Engineering an antibody Fv against UbiT

The target was the ubiquinone biosynthesis accessory factor UbiT from Gammaproteobacteria.

Target sequence: MQSPFRLRHRAIESLPNLMKLNLKMMPFFMQKAVGERLLNQFFSDAIQDDELYFLEDKVMAILVKDLDYLLNITVQNGRISLLPLTAKADVTLSANHDDLVYMMTRFEDPDTLFFKRKLKIEGETALGLEAKNWLDSMELDILPNWCKTPLMQYAHELKRIEASLPESTAVLTP

Starting VH and VL, each numbered sequentially: VH: EVQLQQSGAELVKPGASVKLSCTASGFSITTVSIHWVKQRPEKGLEWIGRIYTLKGDIKYDPKFQDKATITADTSSNTAYLQLSSLTSEDTAVYYCAGLNSGFKIYWGQGTTLTVSS VL: DIQMTQSPASLSASVGETVTITCRASGNRIKRLAWYQQKQGKSPQLLVYNVNKLKDGVPSRFSGSGSGTQYSLKINSLQPEDFGSYYCQHYSGRPFTFGGGTKLEIK

Here is the predicted structure of the unmutated complex.
């Protein structure tokens, strides 16, 4: 019988594959309806202050590489809108889902993720810089209360599992 | 150093037009919105308008919409405020300010405009 | 647009006193709120940004605070150089809005 730690470890490791499967099975109209509601609630304080004005009439693609998921977002009338996969992106933000979680919870800052090439922005240079500046300005204290604790717990579990993994590719540098 | 440098003081006659400048050094004006603010002697600060220089998107406070024209030239890294049909009410200090998407604010030193016969 | 109502309009205090200037916002949970000091003939100088973050080089006797619709600038142990006008500002991706100002006179 595997230890409780190993069972929990295996459960967390399988979560990205389950998320990937569920996302592939969801039709776009459901992704749009659910995603717009969640994103506009998640960023409600930023929307109140018009912080996302730089995305008006621009398309940002968010590519979650390990989930094989592409999300095209824009801002219309001061609110976040989702666009179909056929939309042409002006800028693309790409990362694995765990790095996005670390960024949103501030376990890692965006500059560090960019330096480690775990977070990339490609496309229009000026728009990319504006997106990066906005990401750097985000503080955990503006996150909605309904998501702060679960995101923090998930980030802690991901970090704990990372620390327990063998470093098969690591050079001995701290 | 990151700076916004404004043009020098102006003395102009009523009815004329004037064009004030605001030049960025240490950063590109395409990374900010440039805001213009008016302050008459012993009065508060009044927002005139702004230009989002990357897109050329311009917004004015309604009371300045027929008075002010905001432009920018990205090749010279300079934003402009043109004021037309000048009156004594236009006598003020005019400030430019840059706001980036990280919500850092950069102020110019101000330009004094005097409208006098 | 978020309007800022600043009080008092003028204030007289002695060196060494502690004063508080307030701004009431027409909106709730304002994050992008700044405080400025302006000496006569000079441009506004940033003291505090994002409600409570002190700009580098500003003396620690200045502090910002607030939540909801109420925001304050506190000046502990007033010094003669603190004379001047003070403004609050909401800064967003849209229009800047300013408080009406507070003229601080040192006795």
């Amino acid at each position: 019988m595997q230890s409780p730690f190993r069972l929990r470890h295996r459960a967390i490791e399988s979560l990205p594959n389950l998320m990937k499967l569920n996302l592939k099975m969801m039709p776009f109209f459901m992704q749009k309806a659910v995603g717009e509601r969640l994103l506009n609630q998640f960023f409600s304080d930023a929307i109140q202050d018009d912080e996302l004005y730089f995305l008006e009439d621009k398309v940002m693609a968010i590519l979650v590489k390990d989930l094989d998921y592409l999300l095209n977002i824009t801002v219309q009338n001061g609110r976040i809108s989702l666009l179909p996969l056929t939309a042409k992106a002006d800028v693309t933000l790409s990362a694995n889902h765990d790095d996005l979680v670390y960024m949103m919870t501030r376990f890692e800052d965006p500059d560090t993720l960019f330096f480690k090439r775990k977070l990339k922005i490609e496309g229009e240079t000026a728009l990319g810089l504006e997106a990066k500046n906005w990401l750097d300005s985000m503080e955990l204290d503006i996150l909605p209360n309904w998501c702060k604790t679960p995101l923090m717990q998930y980030a802690h579990e991901l970090k704990r599992i990372e620390a327990s993994l063998p470093e098969s590719t690591a050079v001995l540098t701290p | 150093e990151v700076q916004l440098q404004q043009s020098g003081a102006e003395l102009v006659k009523p009815g004329a037009s004037v064009k004030l400048s605001c030049t960025a050094s240490g950063f590109s004006i395409t990374t900010v919105s440039i805001h213009w603010v008016k302050q008459r002697p012993e009065k508060g600060l009044e927002w005139i308008g702004r230009i989002y220089t990357l897109k050329g998107d311009i917004k004015y406070d309604p009371k300045f919409q027929d008075k002010a024209t905001i432009t920018a030239d990205t090749s010279s890294n300079t934003a402009y405020l043109q004021l037309s049909s000048l009156t004594s009410e236009d006598t003020a200090v005019y400030y430019c300010a840059g706001l980036n998407s990280g919500f850092k604010i950069y102020w110019g030193q101000g330009t004094t405009l005097t409208v006098s016969s | 647009d978020i309007q800022m109502t600043q009080s008092p309009a003028s204030l007289s205090a002695s060196v060494g006193e502690t004063v508080t200037i307030t701004c009431r916002a027409s909106g709730n949970r304002i994050k992008r709120l700044a405080w400025y000091q302006q000496k006569q003939g000079k441009s506004p100088q940033l003291l505090v940004y994002n409600v409570n973050k002190l700009k580098d080089g500003v003396p620690s006797r200045f502090s910002g605070s607030g939540s909801g619709t109420q925001y304050s600038l506190k000046i502990n142990s007033l010094q003669p150089e603190d004379f001047g006008s003070y403004y609050c500002q909401h800064y967003s991706g849209r229009p800047f809005t300013f408080g009406g100002g507070t003229k601080l006179e040192i006795k």

All structures and binding outcomes described here were computed, and none was measured in the laboratory.

The first step swapped S to D at position 101 of VH and R to L at position 29 of VL. Together they pushed predicted binding sharply downward. VH S101, in CDR-H3, had rested against target F54 and E130 and hydrogen-bonded to the E130 backbone, while VL R29, in CDR-L1, had formed a salt bridge with target D45. The variant could not be placed reliably. Putting an acid beside a glutamate and removing a charge pair could each have contributed. The starting design remained the running best.

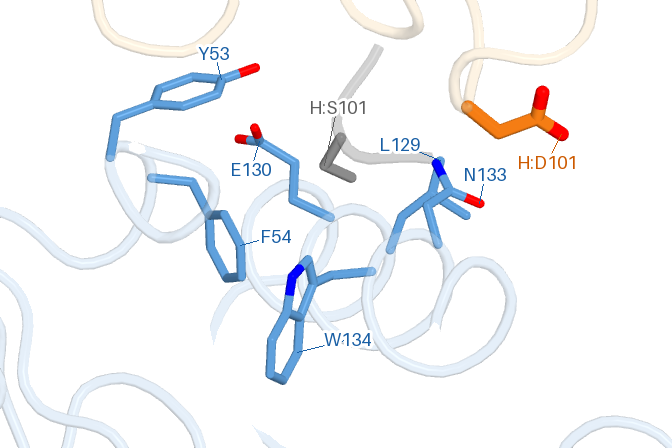
S to D at VH position 101 near target F54 and E130, overlaid on the earlier pose, with the old side chain gray, the new one orange and target residues blue. Each close-up shows one of several predicted models, with close polar atoms joined by dashes; the description keeps to bonds found in a majority of the models.

The second step swapped T to V at position 31 of VH, in CDR-H1. This was a predicted gain for binding. Threonine had touched target L129, whereas valine lay against A126, L129 and E130. VH K55 also picked up a contact with target E56. Valine resembles threonine in shape but has a methyl in place of the hydroxyl, which probably suited this partly nonpolar helical surface. The variant became the running best.

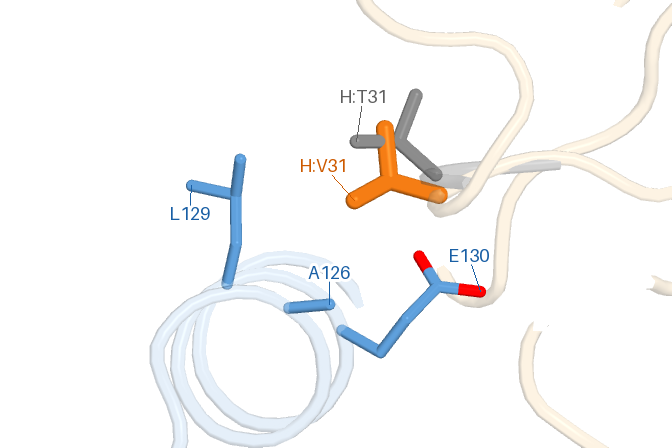
T to V at VH position 31, with target A126, L129 and E130.

The third step swapped L to K at position 54 of VH and K to R at position 31 of VL. Once these were introduced, the modelled interaction strengthened. In CDR-H2, leucine had leaned on target A126 and E130, and lysine instead formed salt bridges with E124 and E130. In CDR-L1, the old lysine had only grazed target D49, E51 and I142. Arginine bridged to D49 and E51, hydrogen-bonded to the D45 backbone and lay against D45 and I142. Elsewhere, VH K55 gained a salt bridge to target D57, while VL R94 lost its bridge to target D50. Both swaps plausibly complemented the acidic surface, though their shares could not be separated. Both were carried forward.

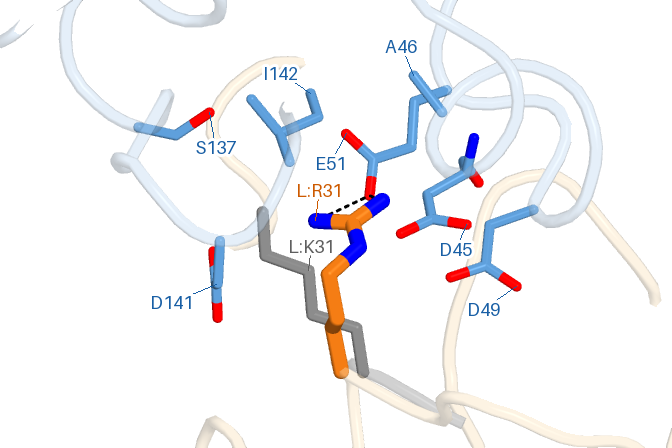
K to R at VL position 31, with target D45, D49, E51 and I142.

The fourth step swapped R to K at position 32 of VL, in CDR-L1. In predicted binding, the variant was severely impaired. Lysine kept arginine's salt bridge with target E51 and added contacts with S137 and E139, but the Fv now sat in a different pose. The contacts alone did not explain the loss. Arginine's broad guanidinium group may have set a geometry that charge alone could not maintain, and R32 was retained.

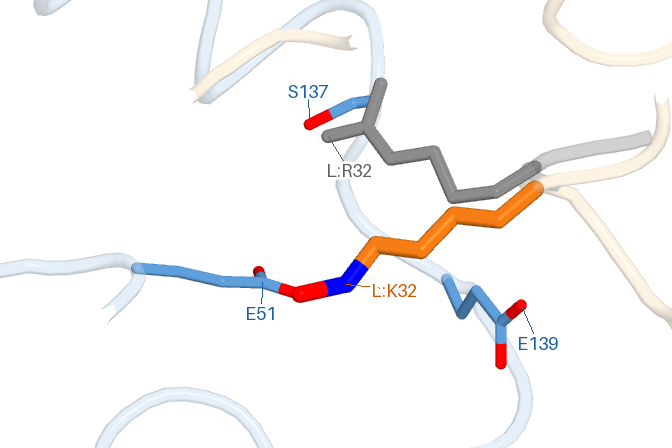
R to K at VL position 32 with target E51, S137 and E139, the old binder overlaid on the new pose.

The fifth step swapped N to R at position 100 of VH, in CDR-H3. The change badly hurt predicted binding. Asparagine had only brushed target Y53 and N133, and arginine, in an altered pose, only brushed D50. The longer side chain may have disturbed the loop, although such faint contacts left the cause unclear. The swap was discarded.

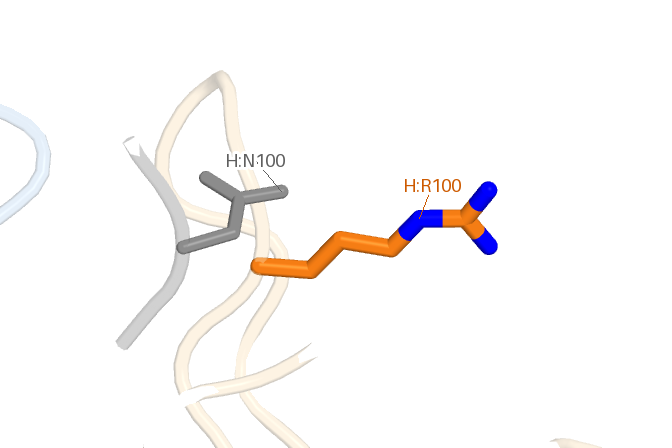
N to R at VH position 100, the old binder overlaid on the new pose, with no target residue near enough to draw.

The sixth step swapped R to K at position 32 and K to A at position 55, both in VL. With these in place, the running best was predicted to remain by far the better binder. VL R32 had paired with target E51, VL K55 in CDR-L2 had made no lasting contact, and the variant had no dependable pose. The position 32 swap had been damaging alone, so it probably sufficed to explain the result. Neither swap was kept.

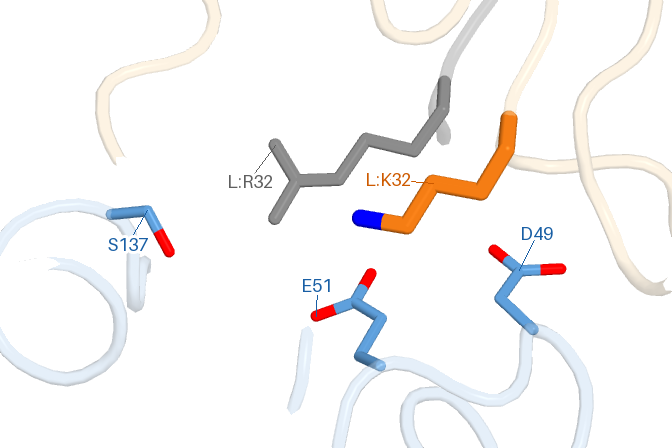
R to K at VL position 32 near target D49, E51 and S137, overlaid on the earlier pose.

The seventh step swapped N to K at position 52 and G to T at position 93, both in VL. The pair drove predicted binding steeply downward. VL N52, in CDR-L2, had made no persistent contact, but VL G93, in CDR-L3, had shared a backbone-to-backbone hydrogen bond with target D49. No trustworthy pose emerged. Glycine permits close approaches and backbone angles that threonine resists, making it the likelier source of trouble, though this was not isolated. The running best stood.

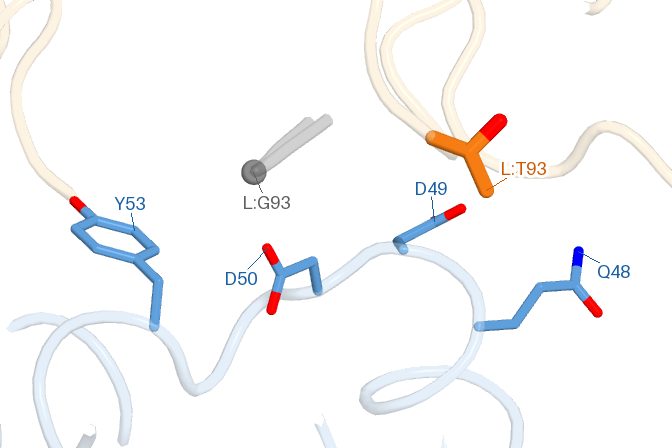
G to T at VL position 93 near target Q48, D49, D50 and Y53, overlaid on the earlier pose.

The eighth step swapped S to A at position 92 and P to Q at position 95, both in CDR-L3 of VL. The combination was a gain for computed binding. Alanine still rested on target D49 but lacked serine's hydrogen bond to its backbone, and neither residue at position 95 held a steady contact. Between them, VL R94 regained its salt bridge with target D50 and settled against Y53. Hydrogen bonds from VL N28 and R94 to target Q48, and from VL H90 to target D49, disappeared. A small loop adjustment that positioned R94 better may have outweighed those losses. Both swaps joined the running best.

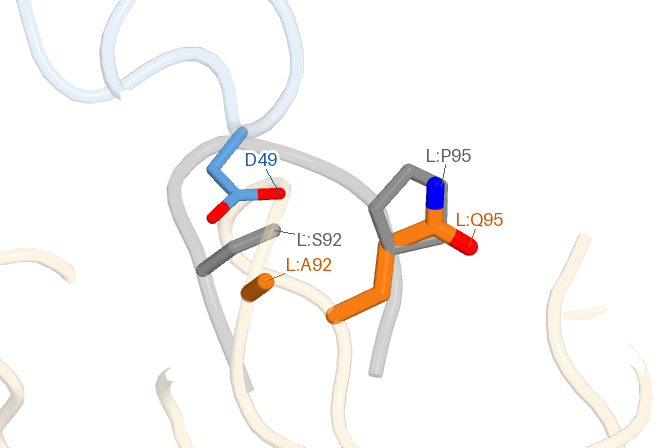
S to A at VL position 92 and P to Q at VL position 95, with target D49.

The ninth step swapped F to E at position 103 of VH and R to N at position 31 of VL. Once they were made, the predicted interaction weakened greatly. VH F103, in CDR-H3, had lain against target E51, and VL R31 had bridged to target D49 and E51. The variant's placement was uncertain. Adding a negative charge and removing a positive one beside the same acidic cluster probably worked against it, and both swaps were dropped.

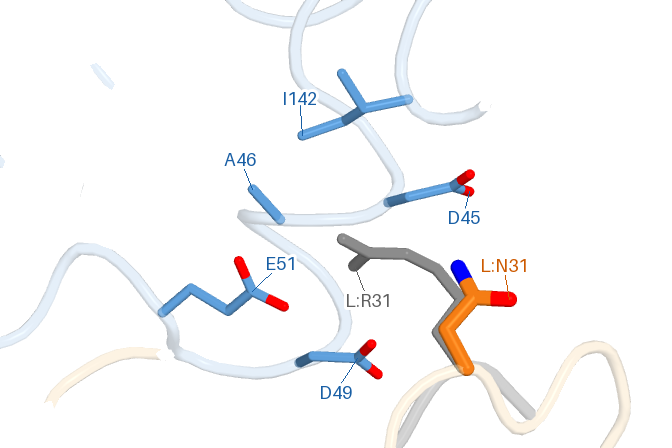
R to N at VL position 31 near target D45, D49 and E51, overlaid on the earlier pose.

The tenth step swapped S to F at position 101 of VH and R to T at position 29 of VL. This variant's expected binding was heavily impaired, and it had no credible pose. Phenylalanine may have been too bulky for serine's place against target F54 and E130, while threonine could not supply arginine's salt bridge to target D45. As in the first step, these positions changed together, so neither could be blamed alone. The running best was unchanged.

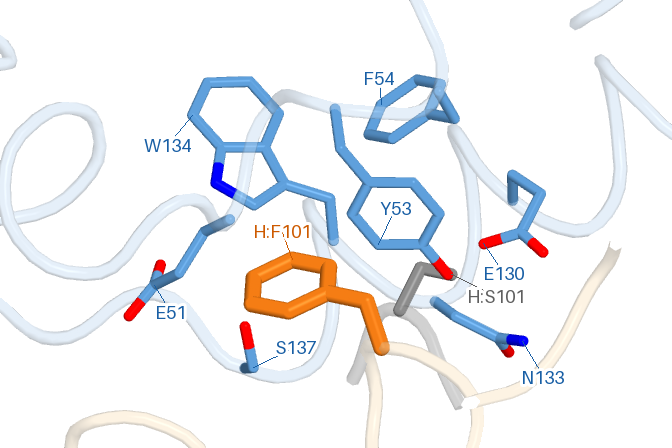
S to F at VH position 101, with target Y53, F54, E130 and W134.

The eleventh step swapped Y to F at position 52 and K to G at position 55, both in CDR-H2 of VH. The changes greatly hurt modelled binding. Phenylalanine preserved the contact with target Y53 but lacked the hydroxyl for tyrosine's hydrogen bond to E130. Glycine gave up lysine's salt bridge with target D57. New VL contacts with target D49 and D50 apparently did not compensate, and the pair was rejected.

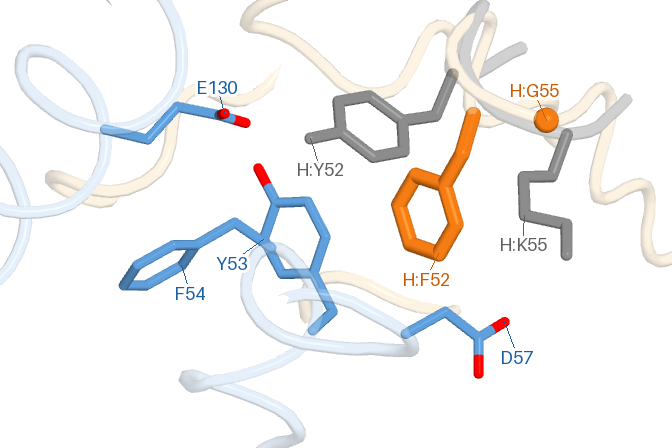
Y to F at VH position 52 and K to G at VH position 55, with target Y53, D57 and E130.

The twelfth step swapped G to H at position 93 and R to P at position 94, both in VL. The running best was predicted to remain the better binder. Histidine touched target D50 and Y53 but lost glycine's backbone bond to D49. Proline touched target D49 and D50 but lost arginine's salt bridge to D50 and its contact with Y53. VH V31 also left target A126 and L129, suggesting that the disturbance spread across the interface. Neither swap was adopted.

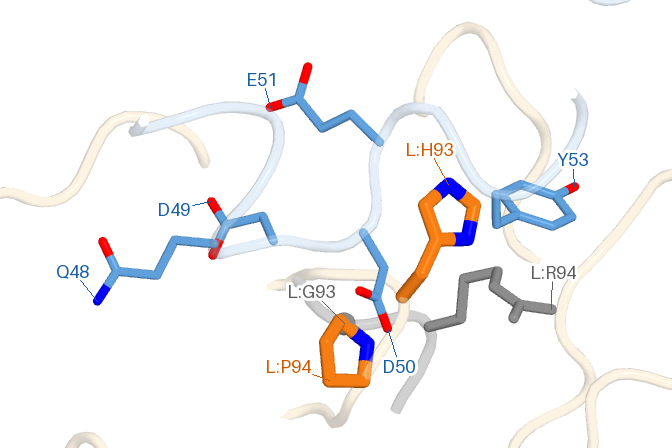
G to H at VL position 93 and R to P at VL position 94, with target D49, D50 and Y53.

The thirteenth step swapped K to V at position 55 of VH. This pushed computed binding downward. Lysine had formed a salt bridge with target D57, whereas the short, uncharged valine found no stable partner. VL R31 also lost its bridge to target D49, though a few contacts appeared elsewhere. Made alone, this swap supported the inference that lysine's reach and charge mattered here, and K55 stayed.

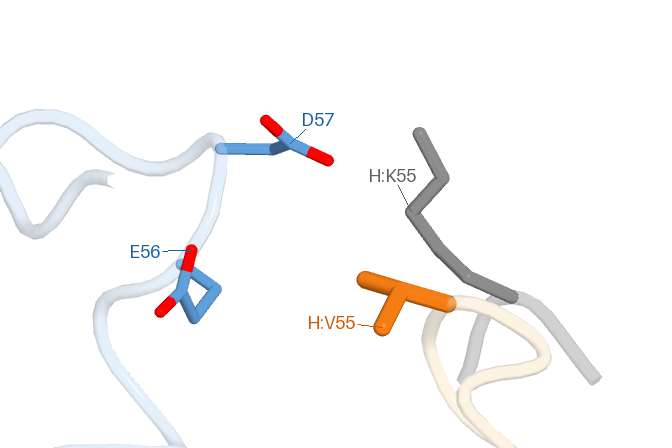
K to V at VH position 55, with target E56 and D57.

The fourteenth step swapped T to E at position 30 of VH and R to K at position 29 of VL. The pair was roughly neutral for predicted binding. Both threonine and glutamate barely reached target A126 and E130, and lysine preserved arginine's salt bridge with target D45. Unlike VL position 32, position 29 seemed to accept either basic residue. With no clear gain, the running best was retained.

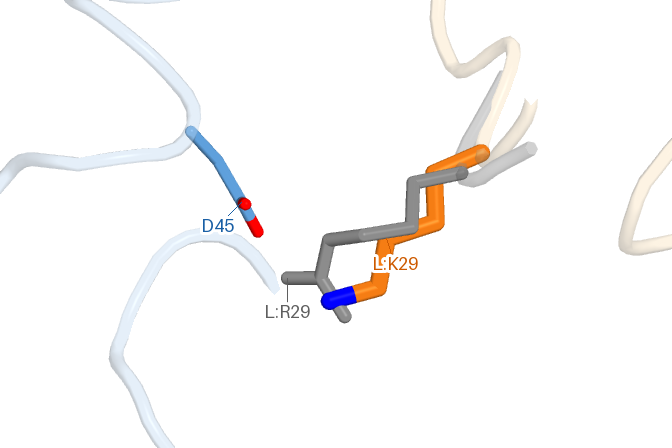
R to K at VL position 29, with target D45.

The fifteenth step swapped Y to A at position 52 and F to R at position 103, both in VH. Once they were introduced, the modelled interaction weakened drastically. The pose shifted, and alanine still touched target Y53 but had no hydrogen bond to E130. Arginine lay against target E51, as phenylalanine had, without forming a salt bridge. Losing the aromatic rings may have loosened the fit, with no charge pair gained in return. Both swaps were set aside.

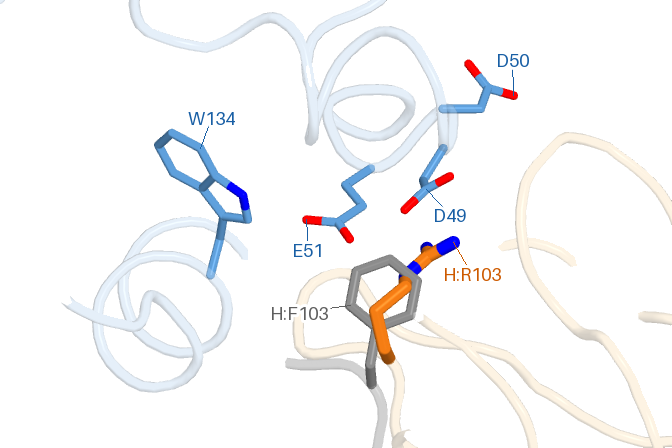
F to R at VH position 103, with target D49, D50, E51 and W134.

The sixteenth step swapped R to L at position 31 and G to L at position 93, both in VL. Predicted binding was strongly impaired. VL L31 made a backbone hydrogen bond to target D49 but lost arginine's salt bridges to D49 and E51. VL L93 touched target Y53 at the expense of glycine's backbone bond to D49, and VL A92 lost its contact with D49 too. New VH contacts apparently could not offset this looser hold on the acidic cluster, and the variant was dropped.

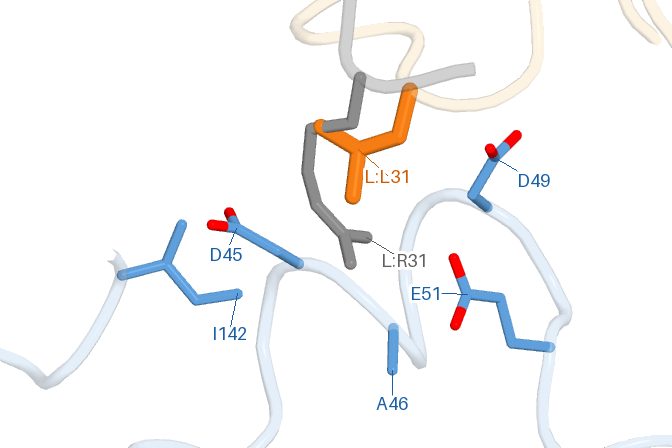
R to L at VL position 31, with target D45, D49, E51 and I142.

The overall best design came from the eighth step and carried VH V31 and K54 with VL R31, A92 and Q95. It had a confidently modelled interface and was predicted to bind far better than the starting Fv.

Final sequences: VH: EVQLQQSGAELVKPGASVKLSCTASGFSITVVSIHWVKQRPEKGLEWIGRIYTKKGDIKYDPKFQDKATITADTSSNTAYLQLSSLTSEDTAVYYCAGLNSGFKIYWGQGTTLTVSS VL: DIQMTQSPASLSASVGETVTITCRASGNRIRRLAWYQQKQGKSPQLLVYNVNKLKDGVPSRFSGSGSGTQYSLKINSLQPEDFGSYYCQHYAGRQFTFGGGTKLEIK

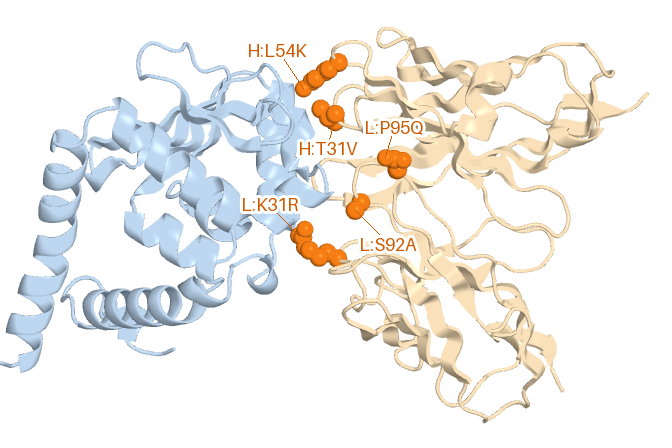
The final complex, with the target pale blue, the binder pale orange and side chains that differ from the start as orange spheres.

The predictions favored a binder that met UbiT's acidic surface with well-placed basic side chains. In VL, these were arginine or lysine at 29 for target D45, arginine at 31 for D49 and E51, arginine specifically at 32 for E51, and arginine at 94 for D50. VL K53 also paired with target E139 but was never varied. In VH, lysines at 54 and 55 met target E130 and D57.

Between these charges, the models favored a small nonpolar valine at VH 31 against target A126 and L129. The best design also retained VH Y52 and S101 for hydrogen bonds to target E130, VH F103 against target E51, and VL G93 for the backbone bond to target D49, although those positions were only tested in paired swaps. The predictions argued against removing the salt bridges, placing acids beside target E51 or E130, and enlarging VH 101 or VL 93. They also argued against adding positive charge indiscriminately, since arginine at VH 100 found no salt bridge and came with a different pose.